User: The target is a helix-turn-helix protein from Cohaesibacter.

Target sequence: MCDSGHPLQVFMDLKKWKQIEAADALGCAASTISRILKDDRWPPAEMINAVEHLSCGAITFQSFQAYFRNQEAGDAA

Starting antibody Fv, with VH and VL each numbered sequentially: VH: EVQLVESGGGLVQPGGSLRLSCAASGFTFSKYWMSWVRQAPGKGPEWVANINDDDGDTHYVDSVKGRFTISRDNAKNSLYLQMNSLRAEDTAVYYCAREGKHTYYFAYWGQGTLVTVSS VL: DIQMTQSPSSLSASVGDRVTVTCRASEFTMSAVNWYQQKPGKAPKVLIYALSLLESGVPSRFSGSGSGTDFTLTISSLQPEDFATYYCQQVEDDTYTFGQGTKLEIK

Modelled complex:
């Protein structure tokens, strides 16, 4: 999944969840998910941990590292 | 090149006020969250405050809440820190720092401006 | 608030040594821990972000790792320019916390 979308969105697509369903499962407000995706930003640590557990390892901390390494490289210089 | 230049530091008595400025150049200032980070003599850095790029939302370390106000003027590419009710423990070099656009870290720092709070 | 405690506070080492600096969070976190280097009279310089990602231009002898409450910065073969103070940093709720630092000195 290198160069795919934000790993939180990939997770929701795998689960076939809308933002409200993901928010319930992750223990946060739907607006929190919407803001993270819109701003293309690194999620809270607890959310990353929950995504890794709920995806049974399909989406991991390393998934976020790979995506955001690409995003930060695109903004360098 | 990215440049951040702080100014406004100086000697002030306890209870006094100072306003720090940071002039930014070499990047689209309005697209980045900005922070103030301070470092007391002989100590490690302490994050003080930040301000986002979107709705101007701000965050502060507890020790400065109610006393310090971070603000920005995107038309002037400038970041500010209004420091009121200064205490001796606020003595530090104050750095302006640009946050990462997508991840949370400080790749660009200014040279710092010294604030000394002493009787 | 999560506190970050570094150990050791200072360390003496020789050029060529493998050096490890440890940072412990007061609570469990899977945070994107960052590492900074600071030389006297200079602002800190980021080495590692998001736990183990190397900032552009930073030599590959630097590496970061860890999980839970324990995080490490490793320098695989110490060079003369690496004598400095090292700080870890983590973020929670859009705010930042630095460790107190580890000073690395020449033996």
């Amino acid at each position: 999944m290198c160069d795919s979308g934000h790993p939180l969105q990939v997770f929701m697509d795998l689960k076939k969840w809308k933002q409200i369903e993901a928010a319930d499962a992750l223990g946060c407000a739907a607006s929190t998910i919407s803001r993270i995706l819109k701003d293309d930003r690194w999620p809270p640590a607890e959310m990353i941990n929950a995504v890794e557990h709920l995806s049974c390892g399909a989406i991991t901390f390393q998934s976020f590292q790979a995506y955001f390494r690409n995003q930060e490289a695109g903004d360098a210089a | 090149e990215v440049q951040l230049v702080e100014s406004g530091g100086g000697l002030v008595q306890p209870g006094g006020s100072l306003r720090l400025s940071c002039a930014a150049s070499g990047f689209t200032f309005s697209k980045y969250w900005m922070s103030w980070v301070r470092q007391a003599p002989g100590k490690g850095p302490e994050w003080v405050a930040n301000i986002n790029d979107d709705d101007g939302d701000t965050h502060y370390v507890d020790s400065v809440k109610g006393r310090f106000t971070i603000s920005r003027d995107n038309a002037k590419n400038s970041l500010y820190l209004q420091m009121n009710s200064l205490r001796a423990e606020d003595t530090a070099v104050y750095y302006c720092a640009r946050e990462g656009k997508h991840t949370y870290y400080f790749a660009y720092w200014g040279q710092g401006t010294l604030v000394t709070v002493s009787s | 608030d999560i506190q970050m405690t570094q150990s050791p506070s200072s360390l003496s080492a020789s050029v060529g040594d493998r050096v490890t600096v440890t940072c412990r969070a007061s609570e469990f976190t899977m945070s994107a821990v960052n590492w900074y280097q600071q030389k006297p009279g200079k602002a800190p310089k980021v080495l590692i972000y998001a736990l183990s990602l190397l900032e552009s231009g930073v030599p590959s002898r630097f590496s970061g790792s860890g999980s839970g409450t324990d995080f490490t910065l490793t320098i695989s073969s110490l060079q003369p320019e690496d004598f400095a103070t090292y700080y870890c940093q983590q973020v929670e709720d859009d705010t930042y916390t630095f460790g107190q630092g580890t000073k690395l000195e020449i033996k």

Reply: The structures and outcomes discussed here are computed predictions, plausible but not verified by measurement.

User: Would VH Y105S with VL M30Y help or hurt the interaction?

Reply: Hurt, by prediction. VH Tyr105 rests against target Glu72, whereas the shorter serine makes no lasting contact. VL Tyr30 trades methionine's packing on target Asn49 and Phe61 for Pro43 and Pro44, and VH Thr103 slips off target Trp42. The new packing apparently cannot cover those losses, so the starting design remains the current lead.

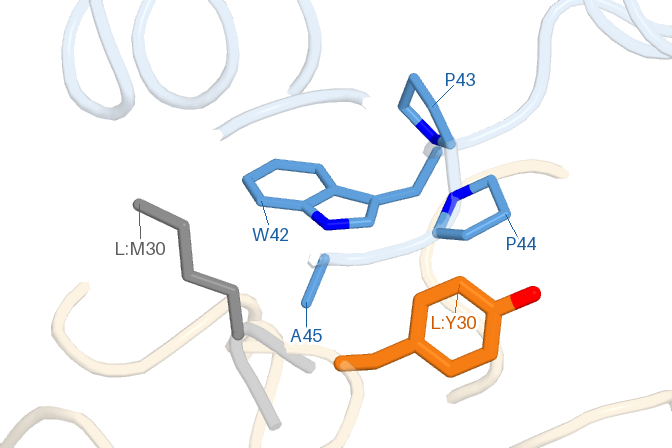
VL M30Y near target Trp42, Pro43, Pro44 and Ala45, with the old binder overlaid on the new pose (old side chain gray, new orange, target blue). Only one of the repeated predictions is pictured each time, with dashes for its possible hydrogen bonds; the text goes by what most predictions agree on, which may be fewer bonds.

User: Do VH T103V and VL A32L undermine what the current lead does well?

Reply: No, they are predicted to build on it. VH Val103 gives up threonine's side-chain hydrogen bond to target Glu72 but keeps the backbone one, and still packs against Trp42, Phe68 and Glu72. VL Leu32 meets target Trp42 with more hydrocarbon than alanine offers. Glu72 also gains hydrogen bonds from VH Tyr105 and the VH Lys101 backbone. Nonpolar side chains plausibly suit this aromatic patch, and both mutations enter the current lead.

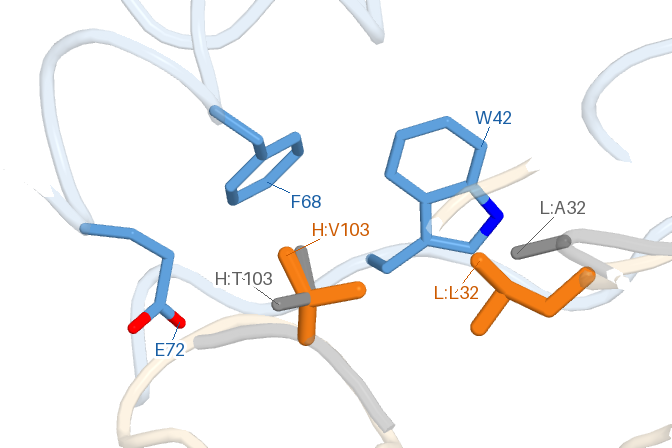
VH T103V and VL A32L with target Trp42, Phe68 and Glu72.

User: Do VH Y32F and G100D, with VL L32Y and L53A, raise, lower or preserve binding?

Reply: They lower predicted binding sharply, leaving no reliable pose. In the current lead, VL Leu32 lies on target Trp42 and VL Leu53 on Gln65 and Arg69. VH Tyr32 only grazes target Asp75, and VH Gly100 skims Arg41 and Glu72. Tyrosine might crowd Trp42, or aspartate repel Glu72, but neither explanation is isolated.

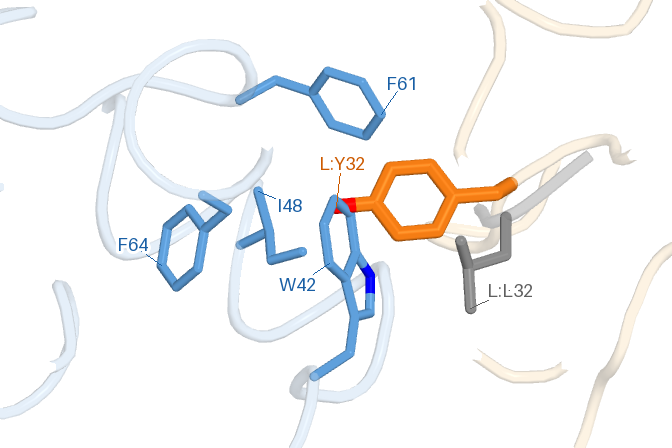
VL L32Y overlaid on the earlier pose, with target Trp42, Ile48, Phe61 and Phe64.

User: Does VH K101H with VL L51M favour binding or disfavour it?

Reply: The model disfavours it. VH His101 retains the backbone hydrogen bonds to target Arg41 and Glu72 and adds packing on Asp75, while VL Met51 touches target Phe61 as leucine does. However, VH Tyr105 loses its hydrogen bond to Glu72. Giving up lysine's positive charge near acidic target residues may also cost something.

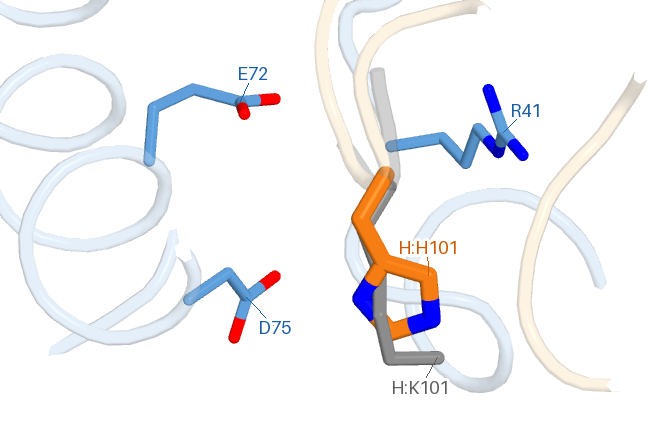
VH K101H with target Arg41, Glu72 and Asp75.

User: Would VH G100D and Y104H, plus VL F28L, help or hurt?

Reply: Hurt badly, the prediction says. VH Tyr104 packs on target Trp42, while VH Gly100 and VL Phe28 lightly brush the target, yet none of their replacements holds a contact. The binder shifts, pulling VH Trp33 off target Arg41 and breaking the VH Lys101 backbone bonds to Arg41 and Glu72. The VH loop may need glycine's compactness, tyrosine's larger ring, or both.

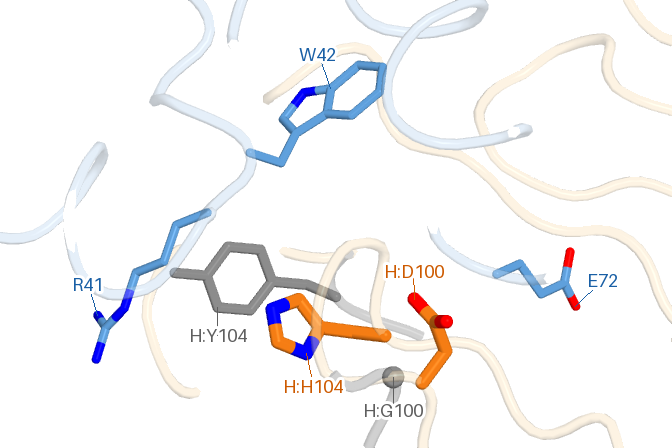
VH Y104H and G100D with target Arg41, Trp42 and Glu72.

User: Do VL Y49F and L53D undermine the current lead?

Reply: Yes, severely, in the model. VL Asp53 forms a salt bridge with target Arg69 but loses leucine's packing on Gln65. VL Phe49 packs on target Glu72, which tyrosine only grazes. The contacts hardly explain so large a drop, though the cost of stripping water from a carboxylate can outweigh a salt bridge.

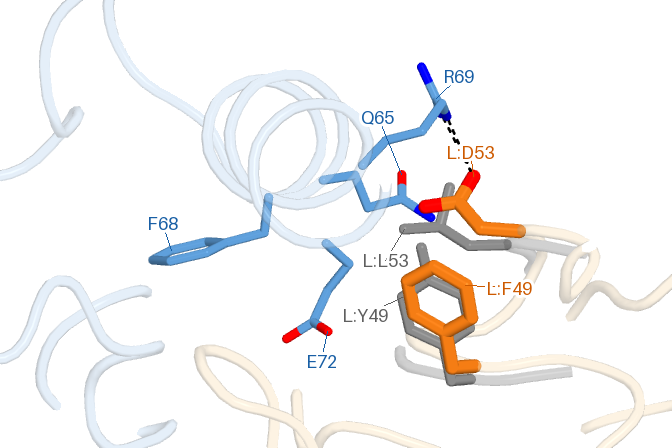
VL L53D and Y49F with target Gln65, Phe68, Arg69 and Glu72.

User: Is binding raised, lowered or preserved by VH Y32W and Y105F with VL T29I and L53F?

Reply: Greatly lowered, by prediction, and the complex cannot be placed with confidence. VH Phe105 lacks the hydroxyl that tyrosine offers target Glu72, and VL Phe53 puts a rigid ring where leucine fits against target Gln65 and Arg69. Either could matter. VH Tyr32 and VL Thr29 have little or no target contact to lose.

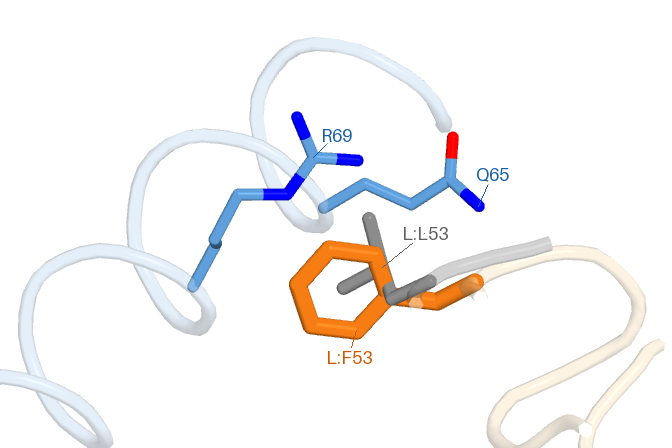
VL L53F with target Gln65 and Arg69.

User: Do VH K101R and A107K, with VL M30K, favour binding or disfavour it?

Reply: They favour predicted binding. VH Arg101 keeps the backbone bonds to target Arg41 and Glu72 and adds packing on Asp75. VH Lys107 just reaches Glu72, unlike alanine. VL Lys30 exchanges methionine's contact with target Asn49 for a salt bridge to Glu52 and packing on Phe61. Long, positive side chains seem suited to these acidic spots, though the credit is shared. This becomes the current lead.

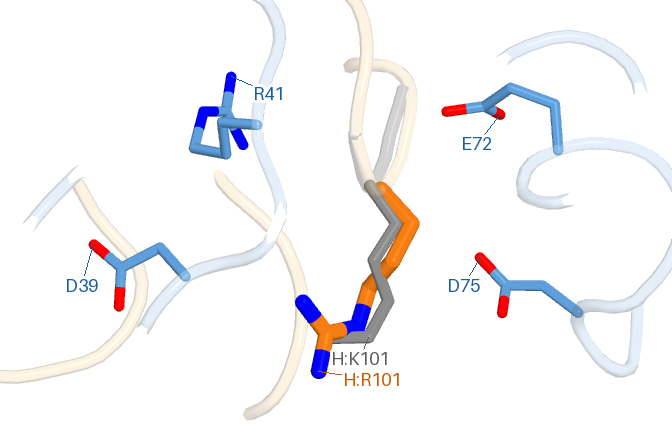
VH K101R with target Asp39, Arg41, Glu72 and Asp75.

User: Would VH G26V, R98F and Y104N, plus VL Y49G, help or hurt?

Reply: They are expected to hurt greatly, and no dependable pose emerges. Two interface rings disappear: VH Tyr104, which hydrogen-bonds to target Arg41 and packs on it and Trp42, and VL Tyr49, which lies against target Glu72. VH Gly26 and Arg98 have no steady target contacts, but replacing them could disturb loop shape.

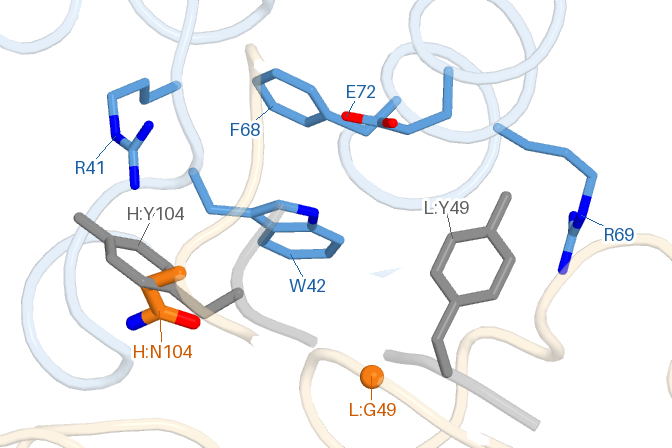
VH Y104N and VL Y49G with target Arg41, Trp42, Phe68, Arg69 and Glu72.

User: Do VH W33D and Y104Q, with VL K30E and Y49E, undermine the current lead?

Reply: Yes, heavily, according to the model, which finds no convincing pose. The mutations remove the rings of VH Trp33 and Tyr104 from target Arg41. They also put glutamates where VL Lys30 pairs with target Glu52 and VL Tyr49 meets target Glu72. Lost packing and charge repulsion are both plausible causes.

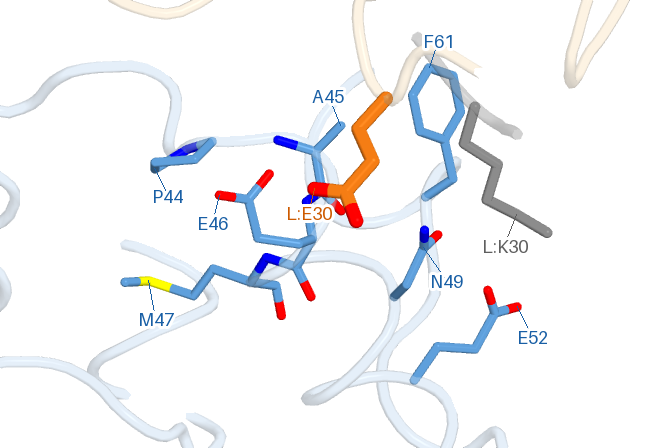
VL K30E overlaid on the earlier pose, with target residues including Glu46, Asn49, Glu52 and Phe61.

User: Do VH G100N and R101K, with VL L32V and Y49R, raise, lower or preserve binding?

Reply: They lower it substantially in the prediction. VH Asn100 gains a hydrogen bond to target Asp75, VL Arg49 adds a salt bridge to target Glu72, and VL Val32 still touches target Trp42. But VH position 101, now lysine, and the unchanged VH His102 both lose their contacts with Glu72 and Asp75. The new polar links seem a poor exchange for that network.

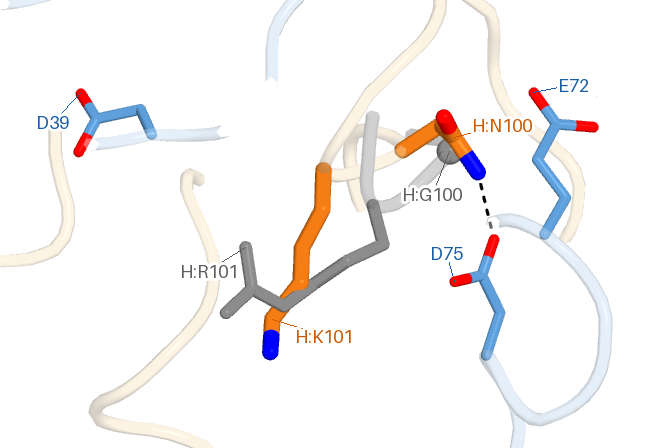
VH R101K and G100N with target Asp39, Glu72 and Asp75.

User: Does VH Y32V with VL T29E, L32P and L53A favour binding or disfavour it?

Reply: It disfavours modelled binding. VL Ala53 keeps target Arg69 but loses Gln65, VL Pro32 stays on target Trp42, and VL Glu29 merely brushes target Asn49. VH Val32 loses tyrosine's faint touch on target Asp75. That aspartate gains salt bridges from VH Arg98 and Lys107 but loses its hydrogen bond with VH His102, and VH Val103 leaves Trp42. Peripheral gains apparently fail to offset a looser core.

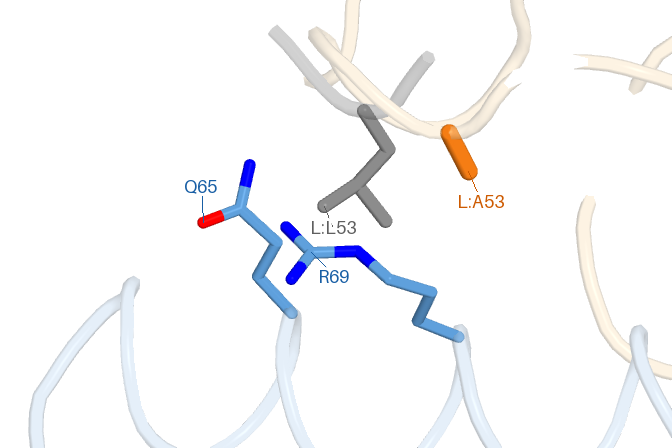
VL L53A with target Gln65 and Arg69.

User: Would VH W33Y and D53S, plus VL Y96F, help or hurt?

Reply: Neither, really: predicted binding is about the same, and the current lead stays. VH Tyr33 packs on target Arg41 as tryptophan does, suggesting either ring serves. VH position 53 and VL position 96 make no steady target contact before or after. VH Tyr104 loses its packing on target Trp42, and VH Arg101 nears the like-charged Arg41, with little net effect.

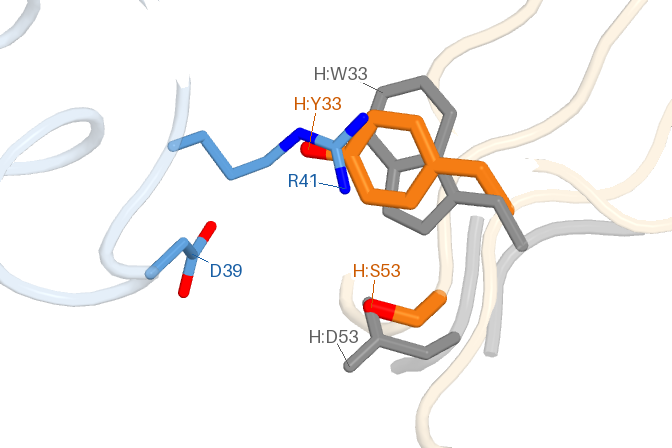
VH W33Y and D53S with target Asp39 and Arg41.

User: Do VH V103Y and Y105R, with VL Y49N, undermine the current lead?

Reply: Yes, the predicted loss is large, with no trustworthy pose. All three original residues contact target Glu72, and VH Val103 also nestles against Trp42 and Phe68. Tyrosine may be too bulky there, while arginine and asparagine may not replace the packing of VH Tyr105 and VL Tyr49.

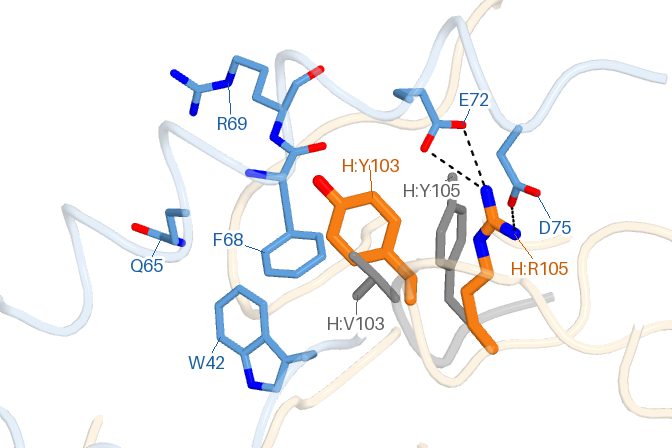
VH V103Y and Y105R with target residues including Trp42, Phe68 and Glu72.

User: Is binding raised, lowered or preserved by VH G26S with VL L53K?

Reply: Lowered a great deal, by prediction, and the pose becomes uncertain. Lysine brings positive charge to where VL Leu53 packs on target Gln65 and Arg69, so repulsion from Arg69 is plausible. VH Gly26 has no steady target contact, but an indirect effect of serine cannot be excluded.

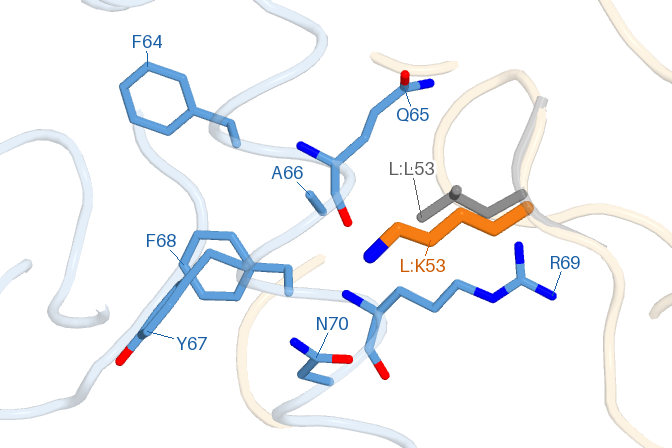
VL L53K overlaid on the earlier pose, with target Phe64 through Asn70, including Gln65 and Arg69.

User: Do VH W33Y and N52K, with VL T29V and L51F, favour binding or disfavour it?

Reply: The prediction favours them, and they form the current lead. VL Phe51 spans target Trp42 and Phe61, where leucine reaches only Phe61. VL Val29 now brushes target Ala45, and backbone hydrogen bonds appear from VL Lys30 to Ala45 and VL Ser31 to Trp42. VH Tyr33 holds target Arg41, while VH Lys52, like asparagine, makes no steady contact. The closer VL fit seems to outweigh losing the VL Lys30 salt bridge to target Glu52 and the VH Val103 contact with Trp42.

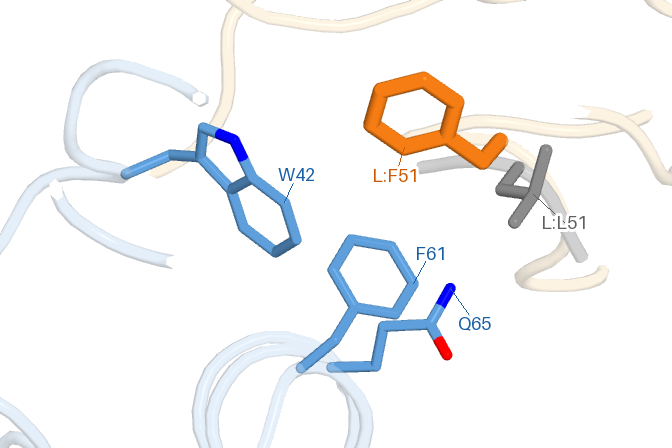
VL L51F with target Trp42, Phe61 and Gln65.

User: Would VL L32V, Y49F, S52F and L53M help or hurt?

Reply: Hurt considerably, in the model. VL Val32, Phe49 and Met53 keep their predecessors' target partners, and VH Val103 regains target Trp42. But VL Phe52 cannot make serine's hydrogen bond to target Gln65 and only skims it and Arg69, while VL Ser31 loses its backbone bond to Trp42. Those polar losses may drive the decline.

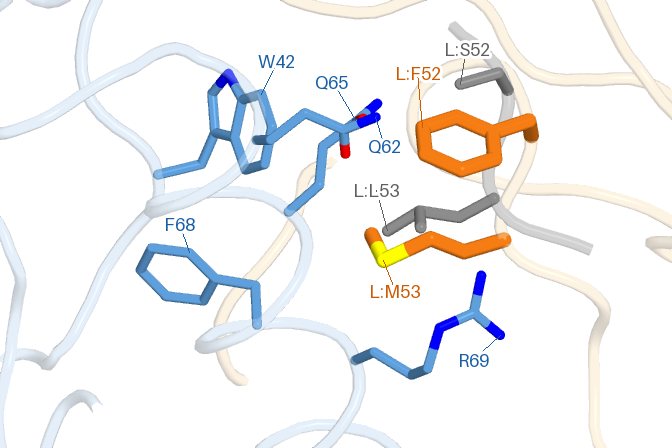
VL L53M and S52F with target Trp42, Gln62, Gln65, Phe68 and Arg69.

User: Which design is best overall, and what does this target want from a binder?

Reply: The best carries VH W33Y, N52K, K101R, T103V and A107K with VL T29V, M30K, A32L and L51F. Its interface is confidently modelled, and it is predicted to bind far better than the start.

Its sequence: VH: EVQLVESGGGLVQPGGSLRLSCAASGFTFSKYYMSWVRQAPGKGPEWVANIKDDDGDTHYVDSVKGRFTISRDNAKNSLYLQMNSLRAEDTAVYYCAREGRHVYYFKYWGQGTLVTVSS VL: DIQMTQSPSSLSASVGDRVTVTCRASEFVKSLVNWYQQKPGKAPKVLIYAFSLLESGVPSRFSGSGSGTDFTLTISSLQPEDFATYYCQQVEDDTYTFGQGTKLEIK

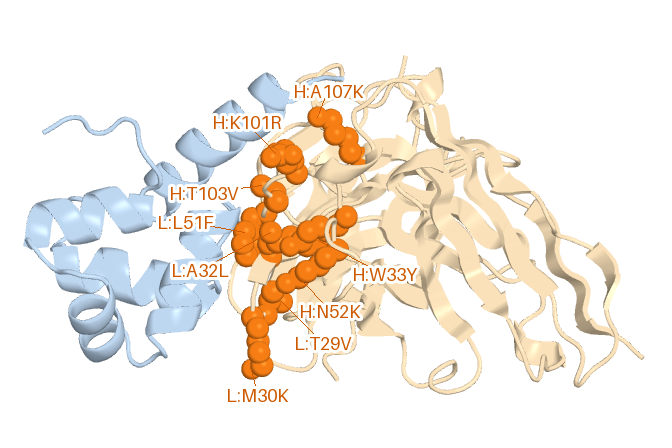
The whole final complex, target pale blue and binder pale orange, with side chains that differ from the start as orange spheres.

The predictions favour nonpolar packing around target Trp42, Phe61 and Phe68, from leucine at VL 32, phenylalanine at VL 51 and valine at VH 103. Target Arg41 suits aromatic rings: tyrosine at VH 104, and tyrosine or tryptophan at VH 33.

Around target Glu72 and Asp75, they favour arginine at VH 101 and tyrosines at VH 105 and VL 49. VH His102, never mutated here, anchors this region and also hydrogen-bonds to target Asp40 and Trp42. Target Gln65 and Arg69 suit a small hydrogen-bonding serine at VL 52 beside leucine at VL 53.

Since the mutations come in groups, individual preferences remain inferences. Still, the predictions argue against replacing VH Gly100, Tyr104 or Tyr105, or VL Tyr49 or Leu53, as every variant that does so fares worse. They also discourage giving up established packing and hydrogen bonds for a new salt bridge.